# A minibinder against a Tremellomycetes glutaredoxin domain

A tyrosine stands just ahead of the two-cysteine motif in this glutaredoxin domain-containing protein from Tremellomycetes, offering a binder both an aromatic face and a polar backbone.

Target sequence: MSFTAFQRLTTLSTHITRAPISTRYFATAQTATIGSSISTPNMSSDVKYLVDKAIADNKVVVFSKTYCPYCKRAKSYLAEDTKDIEILELDERDDGPAIQAYLKDLNGQGTVPHVYINKEFIGGSSDLLKLSHEQVKKKISAASSA

Starting binder, 76 residues: SDEEEVKPSEEDMNNPTEVAKFKVGKNKVTVFKTKSGKYMVQVWIDGDFNSMRAYRSEESALRYARRQVEKLKAAS

Backbone model:
């Protein structure tokens, strides 16, 4: 049986207000990237920016670990519907544990994968597999950015 | 099933520690120790996940892992 519990923030009560989500939350973009690349790692701010940007810039994002069979299943399922999948393999990154911690705070899910389609958090592998391929394709082509 | 075999859980994917890795061509068998104290053995065939089992002890996991390595060698 899949894992239980997956909620997202049921914030806000009622209004489905297509209220823009990514309207805030952005740490100042400190674009001073001048080549002295690794001098000062501010992991928590860098992680939030990285995750938020990946979600904002890509139709489909999977936060994954290479050794996780559930992640493999999610990626294979999505690959039937689109070739454009941004995959972050957290076990291959030095900031992977911090990314996973941020995602846990954001989504309430401590395990991988975390699947996003059109900025919408779908959940993990079992949540994704509840959607038919037609539903996935519809979410991918939805005009959330237009 | 084996009395040393236990069920893996999703939490076991949460940053386990690699105990061993065996490569056979494009295939690999890995053994991880989970934070809950289980030992997971994963078999990957040409980059695709093939199977995973978990055990109570490192010895049982390594025995299974070595058996899988021998199967992969015989198939290559």
């Amino acid at each position: 049986m899949s894992f239980t519990a997956f909620q997202r923030l049921t914030t806000l009560s009622t209004h489905i207000t297509r209220a823009p989500i990514s309207t805030r939350y952005f740490a100042t973009a400190q674009t001073a990237t001048i080549g002295s690349s690794i001098s000062t790692p501010n992991m928590s701010s860098d992680v939030k920016y990285l995750v938020d940007k990946a979600i904002a810039d890509n139709k489909v994002v999977v936060f994954s670990k290479t050794y996780c069979p559930y992640c493999k299943r999610a990626k294979s399922y999505l690959a039937e519907d689109t070739k454009d999948i941004e995959i972050l393999e957290l076990d291959e990154r030095d900031d992977g544990p911090a990314i996973q911690a941020y995602l846990k705070d954001l989504n309430g899910q401590g395990t991988v994968p975390h699947v996003y389609i059109n900025k919408e958090f779908i959940g993990g592998s079992s949540d994704l597999l509840k959607l038919s391929h037609e539903q996935v394709k519809k979410k991918i082509s939805a005009a959330s950015s237009a | 099933s084996d009395e040393e075999e236990v069920k893996p859980s999703e939490e076991d994917m949460n940053n386990p520690t690699e105990v061993a890795k065996f490569k056979v061509g494009k295939n690999k068998v890995t053994v991880f120790k989970t934070k809950s104290g289980k030992y997971m053995v994963q078999v990957w065939i040409d980059g695709d996940f093939n199977s995973m089992r978990a055990y109570r002890s490192e010895e049982s996991a390594l025995r299974y892992a070595r058996r899988q390595v021998e199967k992969l060698k015989a198939a290559s």

All structures and binding effects here are model predictions, and experiments might show otherwise.

That tyrosine, the target's Y67, initially met binder residues M13, P16, F32, Q42 and W44. Each candidate was built from and compared with the incumbent, the best design so far, and its swaps survived only if it took over. Swapped residues always belong to the binder.

## N14->Q, W44->T, D48->Y

These swaps were predicted to be strongly deleterious. N14 had hydrogen-bonded to target Q100, W44 had rested against Y67, and D48 had formed a salt bridge with K72. With an amide lengthened, a ring removed and a charge erased, no reliable pose remained.

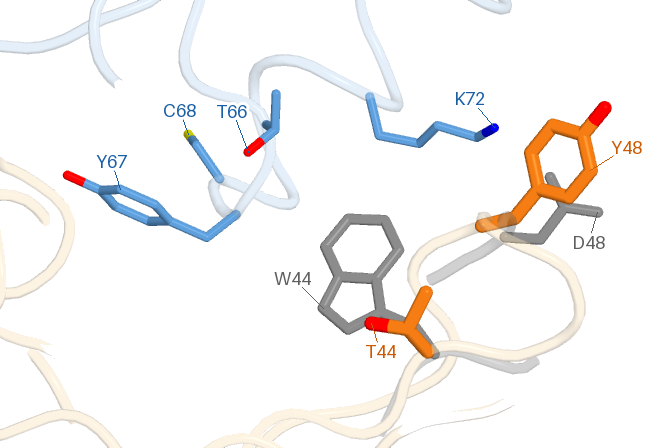
D48->Y and W44->T overlaid on the earlier pose near T66, Y67, C68 and K72, with old side chains gray, new ones orange and target residues blue. Here and below, any dashes link polar atoms that lie close in one sampled model; some don't hold up in repeat predictions, and the text doesn't count them.

## Q42->K, M52->F

The modelled interface deteriorated sharply with this pair. Q42 had hydrogen-bonded to the backbone of target Y67, while M52 only grazed P69. The added charge or the rigid ring may have fitted poorly, but the placement was too uncertain to tell.

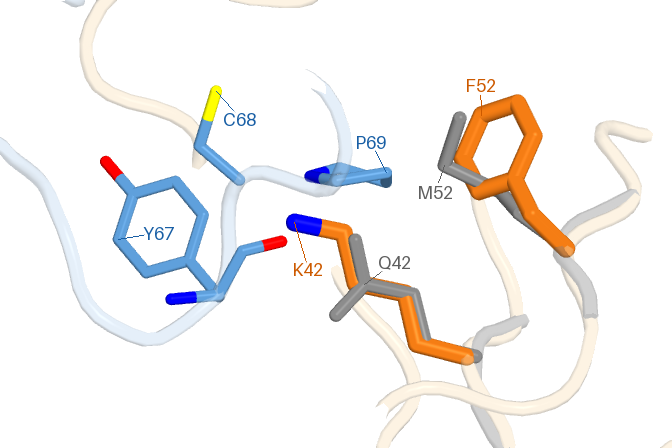
Q42->K and M52->F overlaid on the earlier pose beside target Y67, C68 and P69.

## P16->F, F32->Y

This candidate was predicted to bind much more weakly. Both original residues lay against target Y67. Replacing proline adds bulk and frees the loop's backbone, which might explain the unsettled pose.

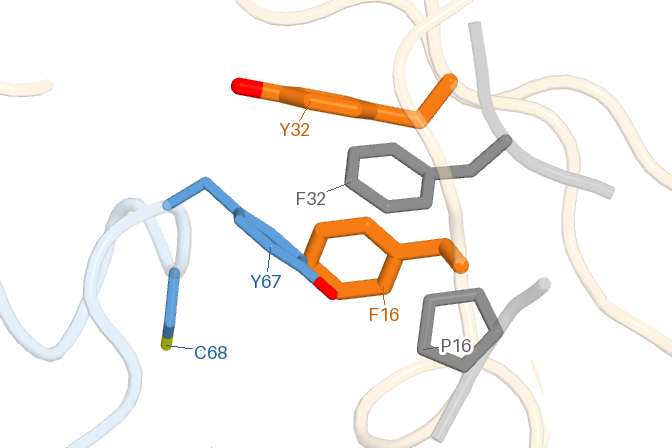
P16->F and F32->Y near target Y67 and C68.

## E11->Y, W44->L, D48->Q

Together these were predicted to be highly deleterious, leaving no dependable pose. E11 had no lasting target contact. Leucine offers target Y67 less surface than tryptophan, and neutral glutamine cannot form a salt bridge with K72.

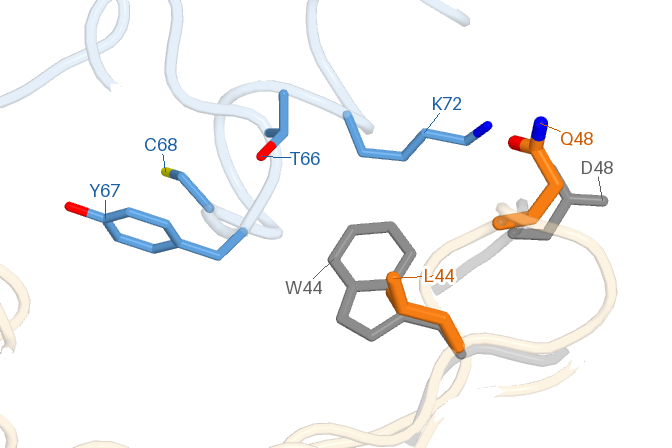
W44->L and D48->Q overlaid on the earlier pose near target T66, Y67, C68 and K72.

## M13->Y, Q42->Y

With two new tyrosines, the modelled interface deteriorated greatly. M13 had spanned target Y67, C68, P69 and Y70, its backbone hydrogen-bonding to K65 and Y67. Q42 also reached Y67, so two rings may have crowded that area, though the pose was unresolved.

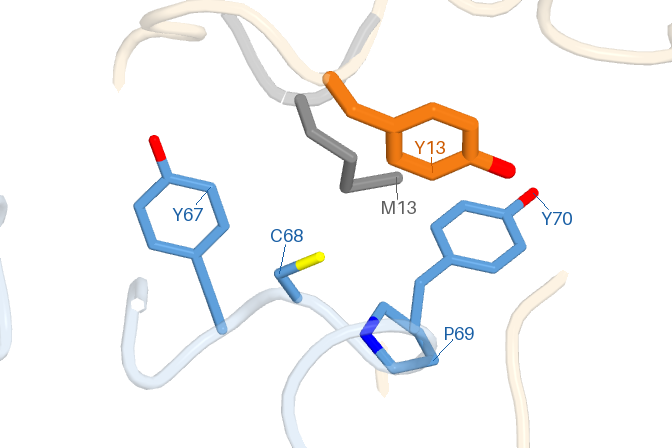
M13->Y overlaid on the earlier pose beside target Y67, C68, P69 and Y70.

## M13->Q, F49->V

Much weaker binding was predicted for this combination, which found no convincing position. Glutamine brought a polar amide to methionine's largely nonpolar seat, while valine shortened the side chain facing target P69.

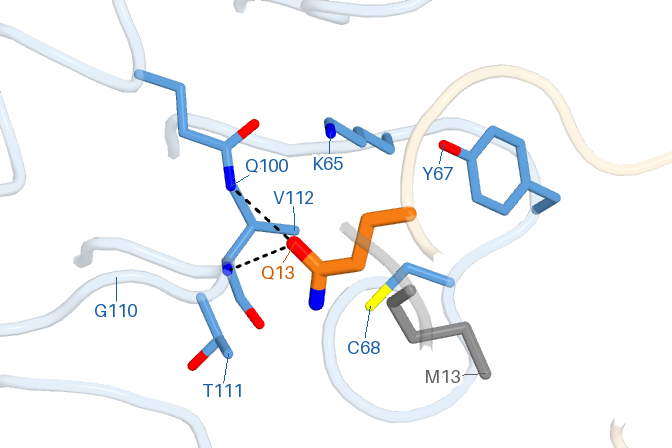
M13->Q amid target K65, Y67, C68, Q100, G110, T111 and V112.

## M13->Y

Alone, this swap was predicted to be severely deleterious, and the pose again became uncertain. A flexible, nonpolar methionine can probably follow the contour from target Y67 to Y70 as a rigid phenol cannot.

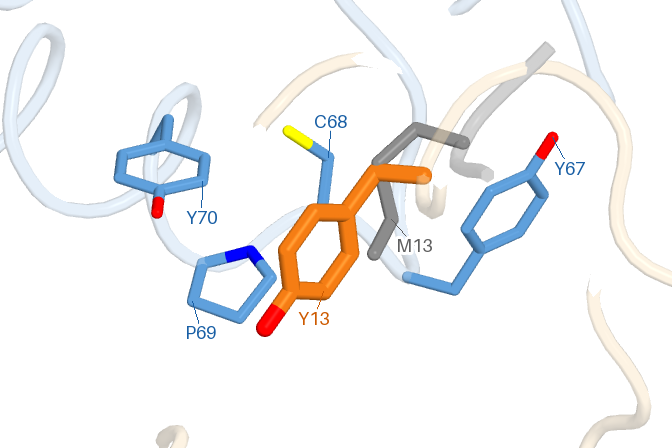
M13->Y beside target Y67, C68, P69 and Y70.

## N15->K, F32->N, F49->L

The modelled interface deteriorated badly under these swaps. N15 had hydrogen-bonded to target K65, which a lysine could repel, and the rings against Y67 and P69 were also gone. No trustworthy pose emerged.

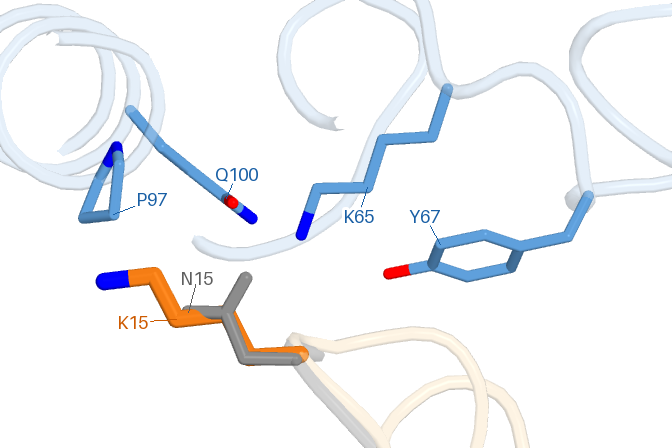
N15->K overlaid on the earlier pose near target K65, Y67, P97 and Q100.

## F49->Y

One added hydroxyl was predicted to be deleterious. F49 had leaned on target P69, whereas Y49 left the binder's placement in doubt. The spot may have little room for a longer, more polar ring.

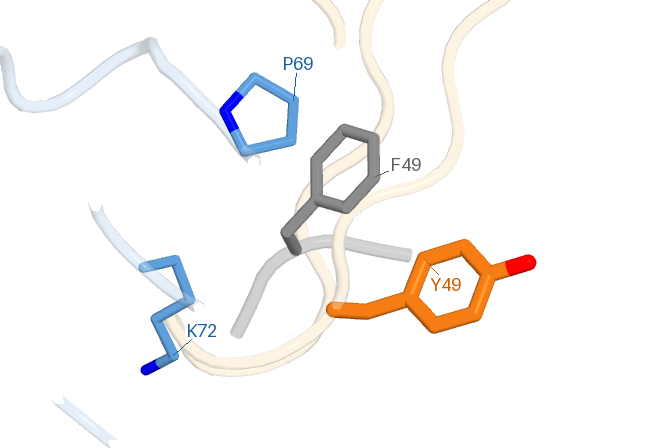
F49->Y overlaid on the earlier pose beside target P69 and K72.

## M13->D, P16->R, Q42->I

This trio was predicted to bind far more weakly, without a credible pose. Charges replaced two nonpolar neighbours of target Y67, and isoleucine's side chain could not supply the hydrogen bond made by Q42.

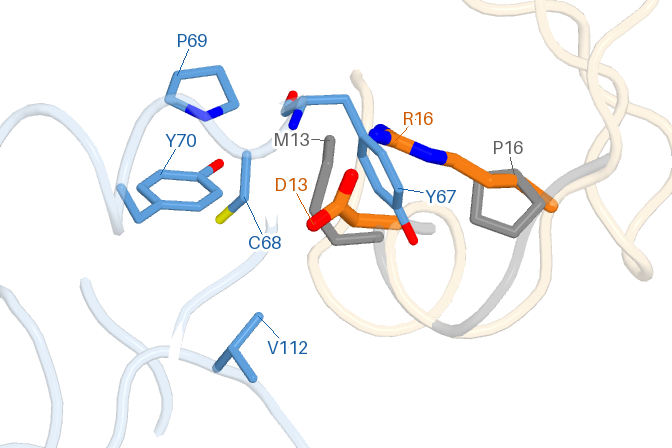
M13->D and P16->R overlaid on the earlier pose near target Y67, C68, P69, Y70 and V112.

## E10->D, F49->E

Here too the modelled interface deteriorated steeply, and docking was uncertain. Shortening E10 may have withdrawn it from target T111, while a carboxylate was probably a poor partner for the nonpolar ring of P69.

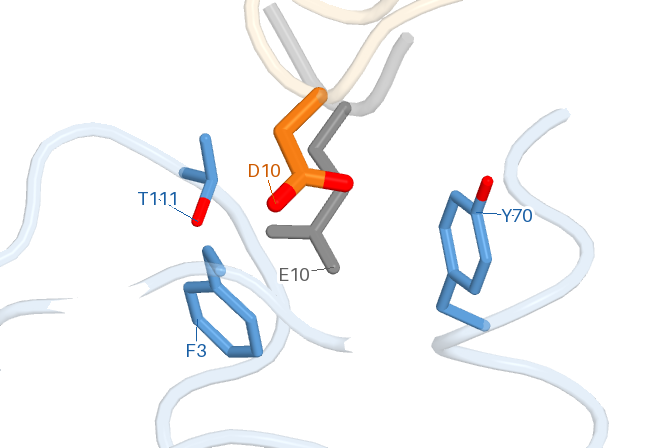
E10->D overlaid on the earlier pose with target F3, Y70 and T111.

## G47->D

This loop swap was predicted to be strongly beneficial, and the candidate became the incumbent. G47 had only brushed target K72, but D47 hydrogen-bonded to it through the backbone. Elsewhere, E10 gained a hydrogen bond to T111. Extra negative charge beside the lysine plausibly helped.

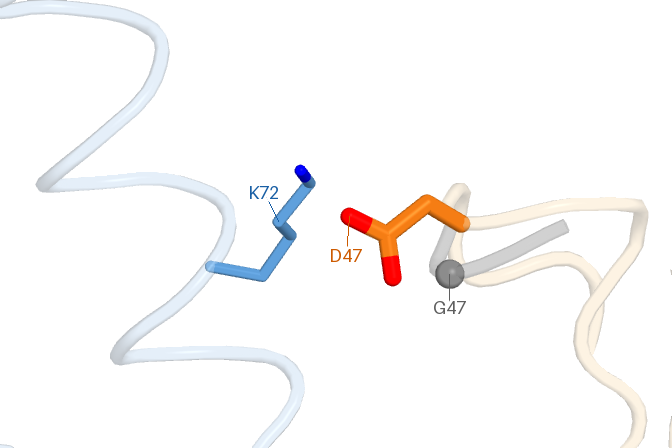
G47->D beside target K72.

## E10->K, W44->F, D48->T

Far weaker binding was predicted after these swaps. E10 had contacted target Y70 and T111, W44 had touched Y67 and K72, and D48 had paired with K72. Losing two acids and shrinking the ring left no well-defined pose.

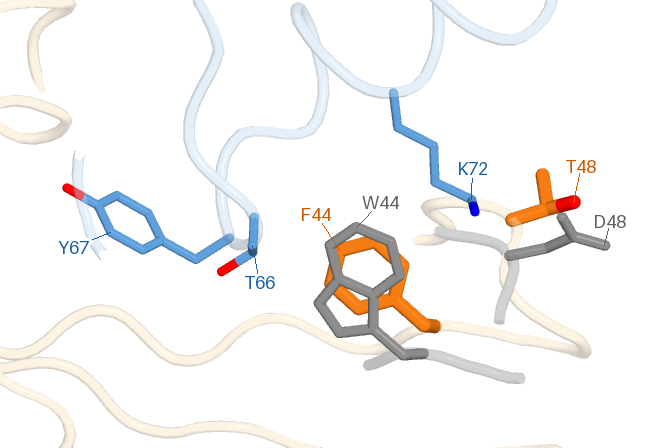
W44->F and D48->T near target T66, Y67 and K72.

## S9->T, Q42->N, F49->V

The modelled interface improved, and all three swaps entered the incumbent. T9 made a backbone hydrogen bond to target Y70, where S9 had no steady partner. N42 lay against P69 in place of Q42's bond to Y67, and V49 touched K72 as well as P69.

E10 left target T111 for the backbone of S126, N14 met T111, W44 reached C68, and M13 lost its backbone bond to Y67. Smaller side chains at 42 and 49 may have let the binder resettle, although no single swap can be credited.

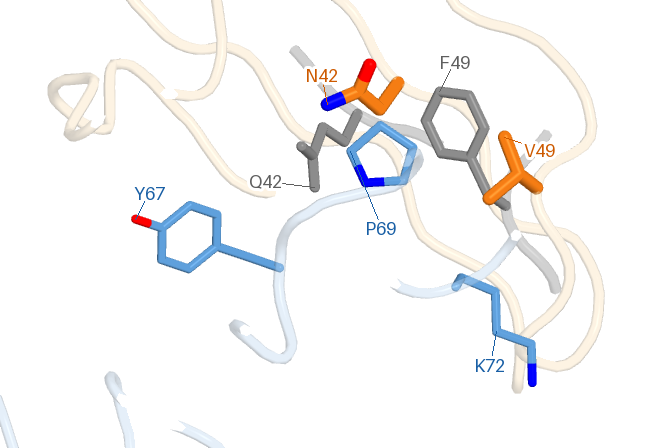
F49->V and Q42->N near target Y67, P69 and K72.

## E18->F, V49->W

This pair was predicted to be very deleterious, with no secure pose. E18 lacked a steady target contact, whereas V49 sat against P69 and K72. Tryptophan may have overfilled that space, as suspected for tyrosine.

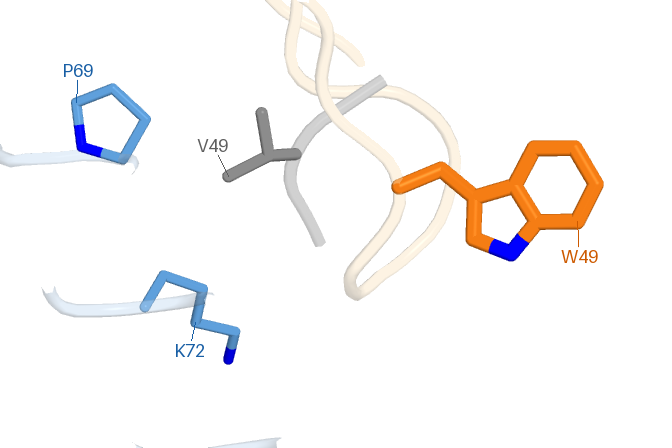
V49->W beside target P69 and K72.

## F32->M

The candidate was predicted to bind far more weakly. Yet M32 still touched target Y67, and W44 gained contact with it, so the contacts do not explain the loss. A flat, rigid ring may support this region better than a flexible chain.

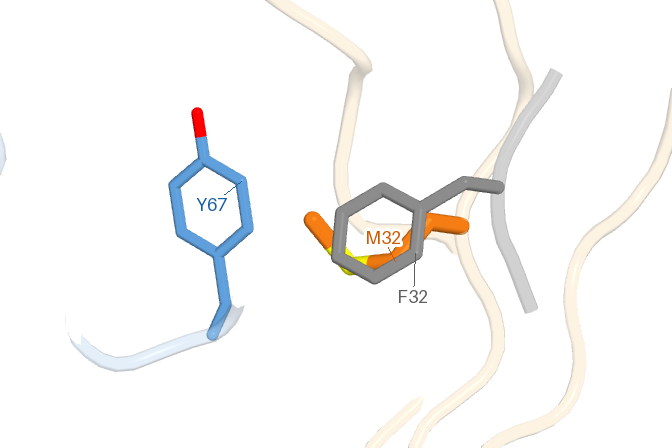
F32->M beside target Y67.

## S36->K, D47->G

Tighter binding was predicted, making this the new incumbent. Neither serine nor lysine at 36 held a target contact. Restoring glycine surrendered D47's backbone bond and the salt bridge it had by then formed with target K72, but D48 regained its own lapsed bridge. One acid may have sufficed for that lysine, though the swaps were not tested separately.

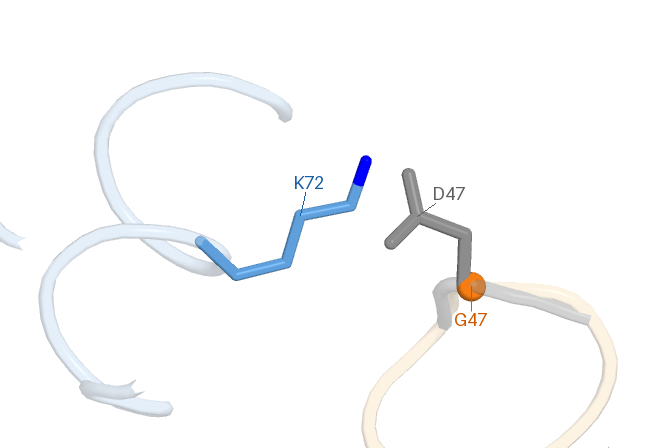
D47->G beside target K72.

## P8->F, E10->D, W44->Y

The modelled interface deteriorated drastically, and its geometry became unreliable. P8's backbone had bonded to target Y70, E10 had hydrogen-bonded to S125 and S126, and W44 had covered Y67, C68, P69 and K72. Aspartate probably lacked the reach, and tyrosine the breadth, to replace the latter two.

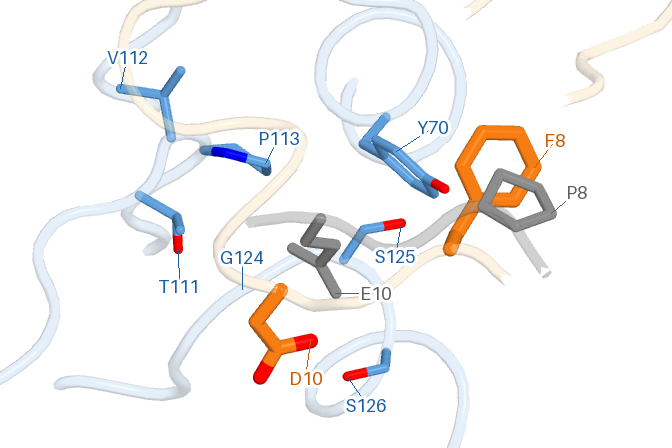
E10->D and P8->F overlaid on the earlier pose near target Y70, T111, V112, P113, G124, S125 and S126.

## T9->R, F32->Y

These swaps were predicted to be deleterious. R9 kept the backbone bond to target Y70, and Y32 still lay against Y67, so the contacts leave the decline unexplained.

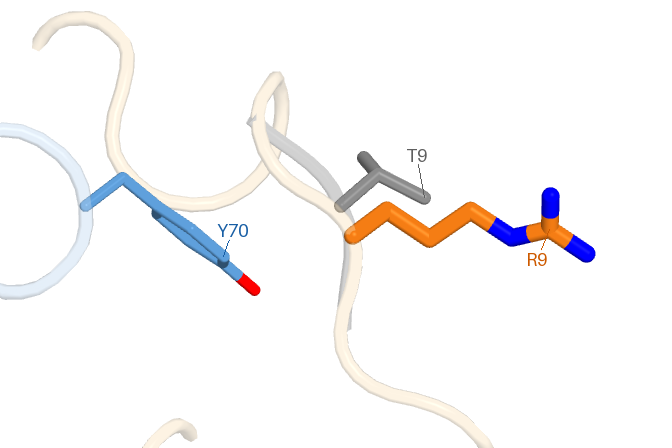
T9->R beside target Y70.

## The final design

The best design overall came from the S36->K, D47->G candidate and differed from the start by S9->T, S36->K, Q42->N and F49->V. Its interface was confidently modelled, and it was predicted to bind far more tightly than the starting binder.

Final sequence: SDEEEVKPTEEDMNNPTEVAKFKVGKNKVTVFKTKKGKYMVNVWIDGDVNSMRAYRSEESALRYARRQVEKLKAAS

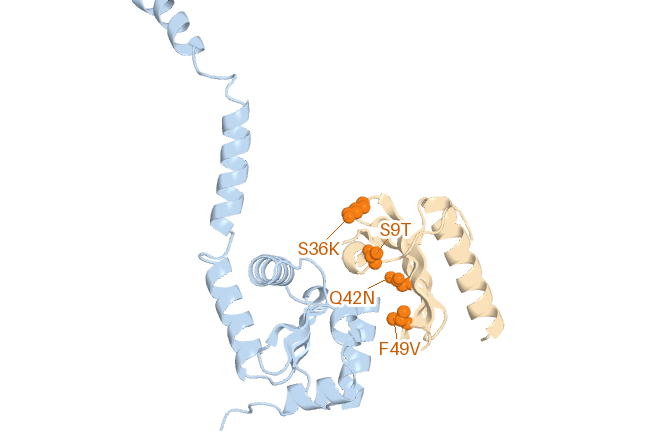
The final complex, with the target pale blue, the binder pale orange and side chains that differ from the start as orange spheres.

## What this target wants

The predictions favored close, largely nonpolar cover over target Y67 to Y70. Flexible M13 and broad W44 each met four target residues, P16 and F32 flanked Y67, and M40 and M52 lay against Y70. Beside P69, compact N42 and V49 were favored as part of a combined change.

Polar contacts surrounded this centre. The backbones of binder P8 and T9 bonded to target Y70, the long acid E10 reached S125 and S126, and the amides N14 and N15 met Q100 and K65. An aspartate at 48 answered K72.

The clearest predicted things to avoid, each tested alone, were tyrosine at 13 or 49 and methionine at 32. Shrinking W44, shortening E10 and removing the charge of D48 also accompanied large predicted losses, but only alongside other swaps, so those warnings are less certain.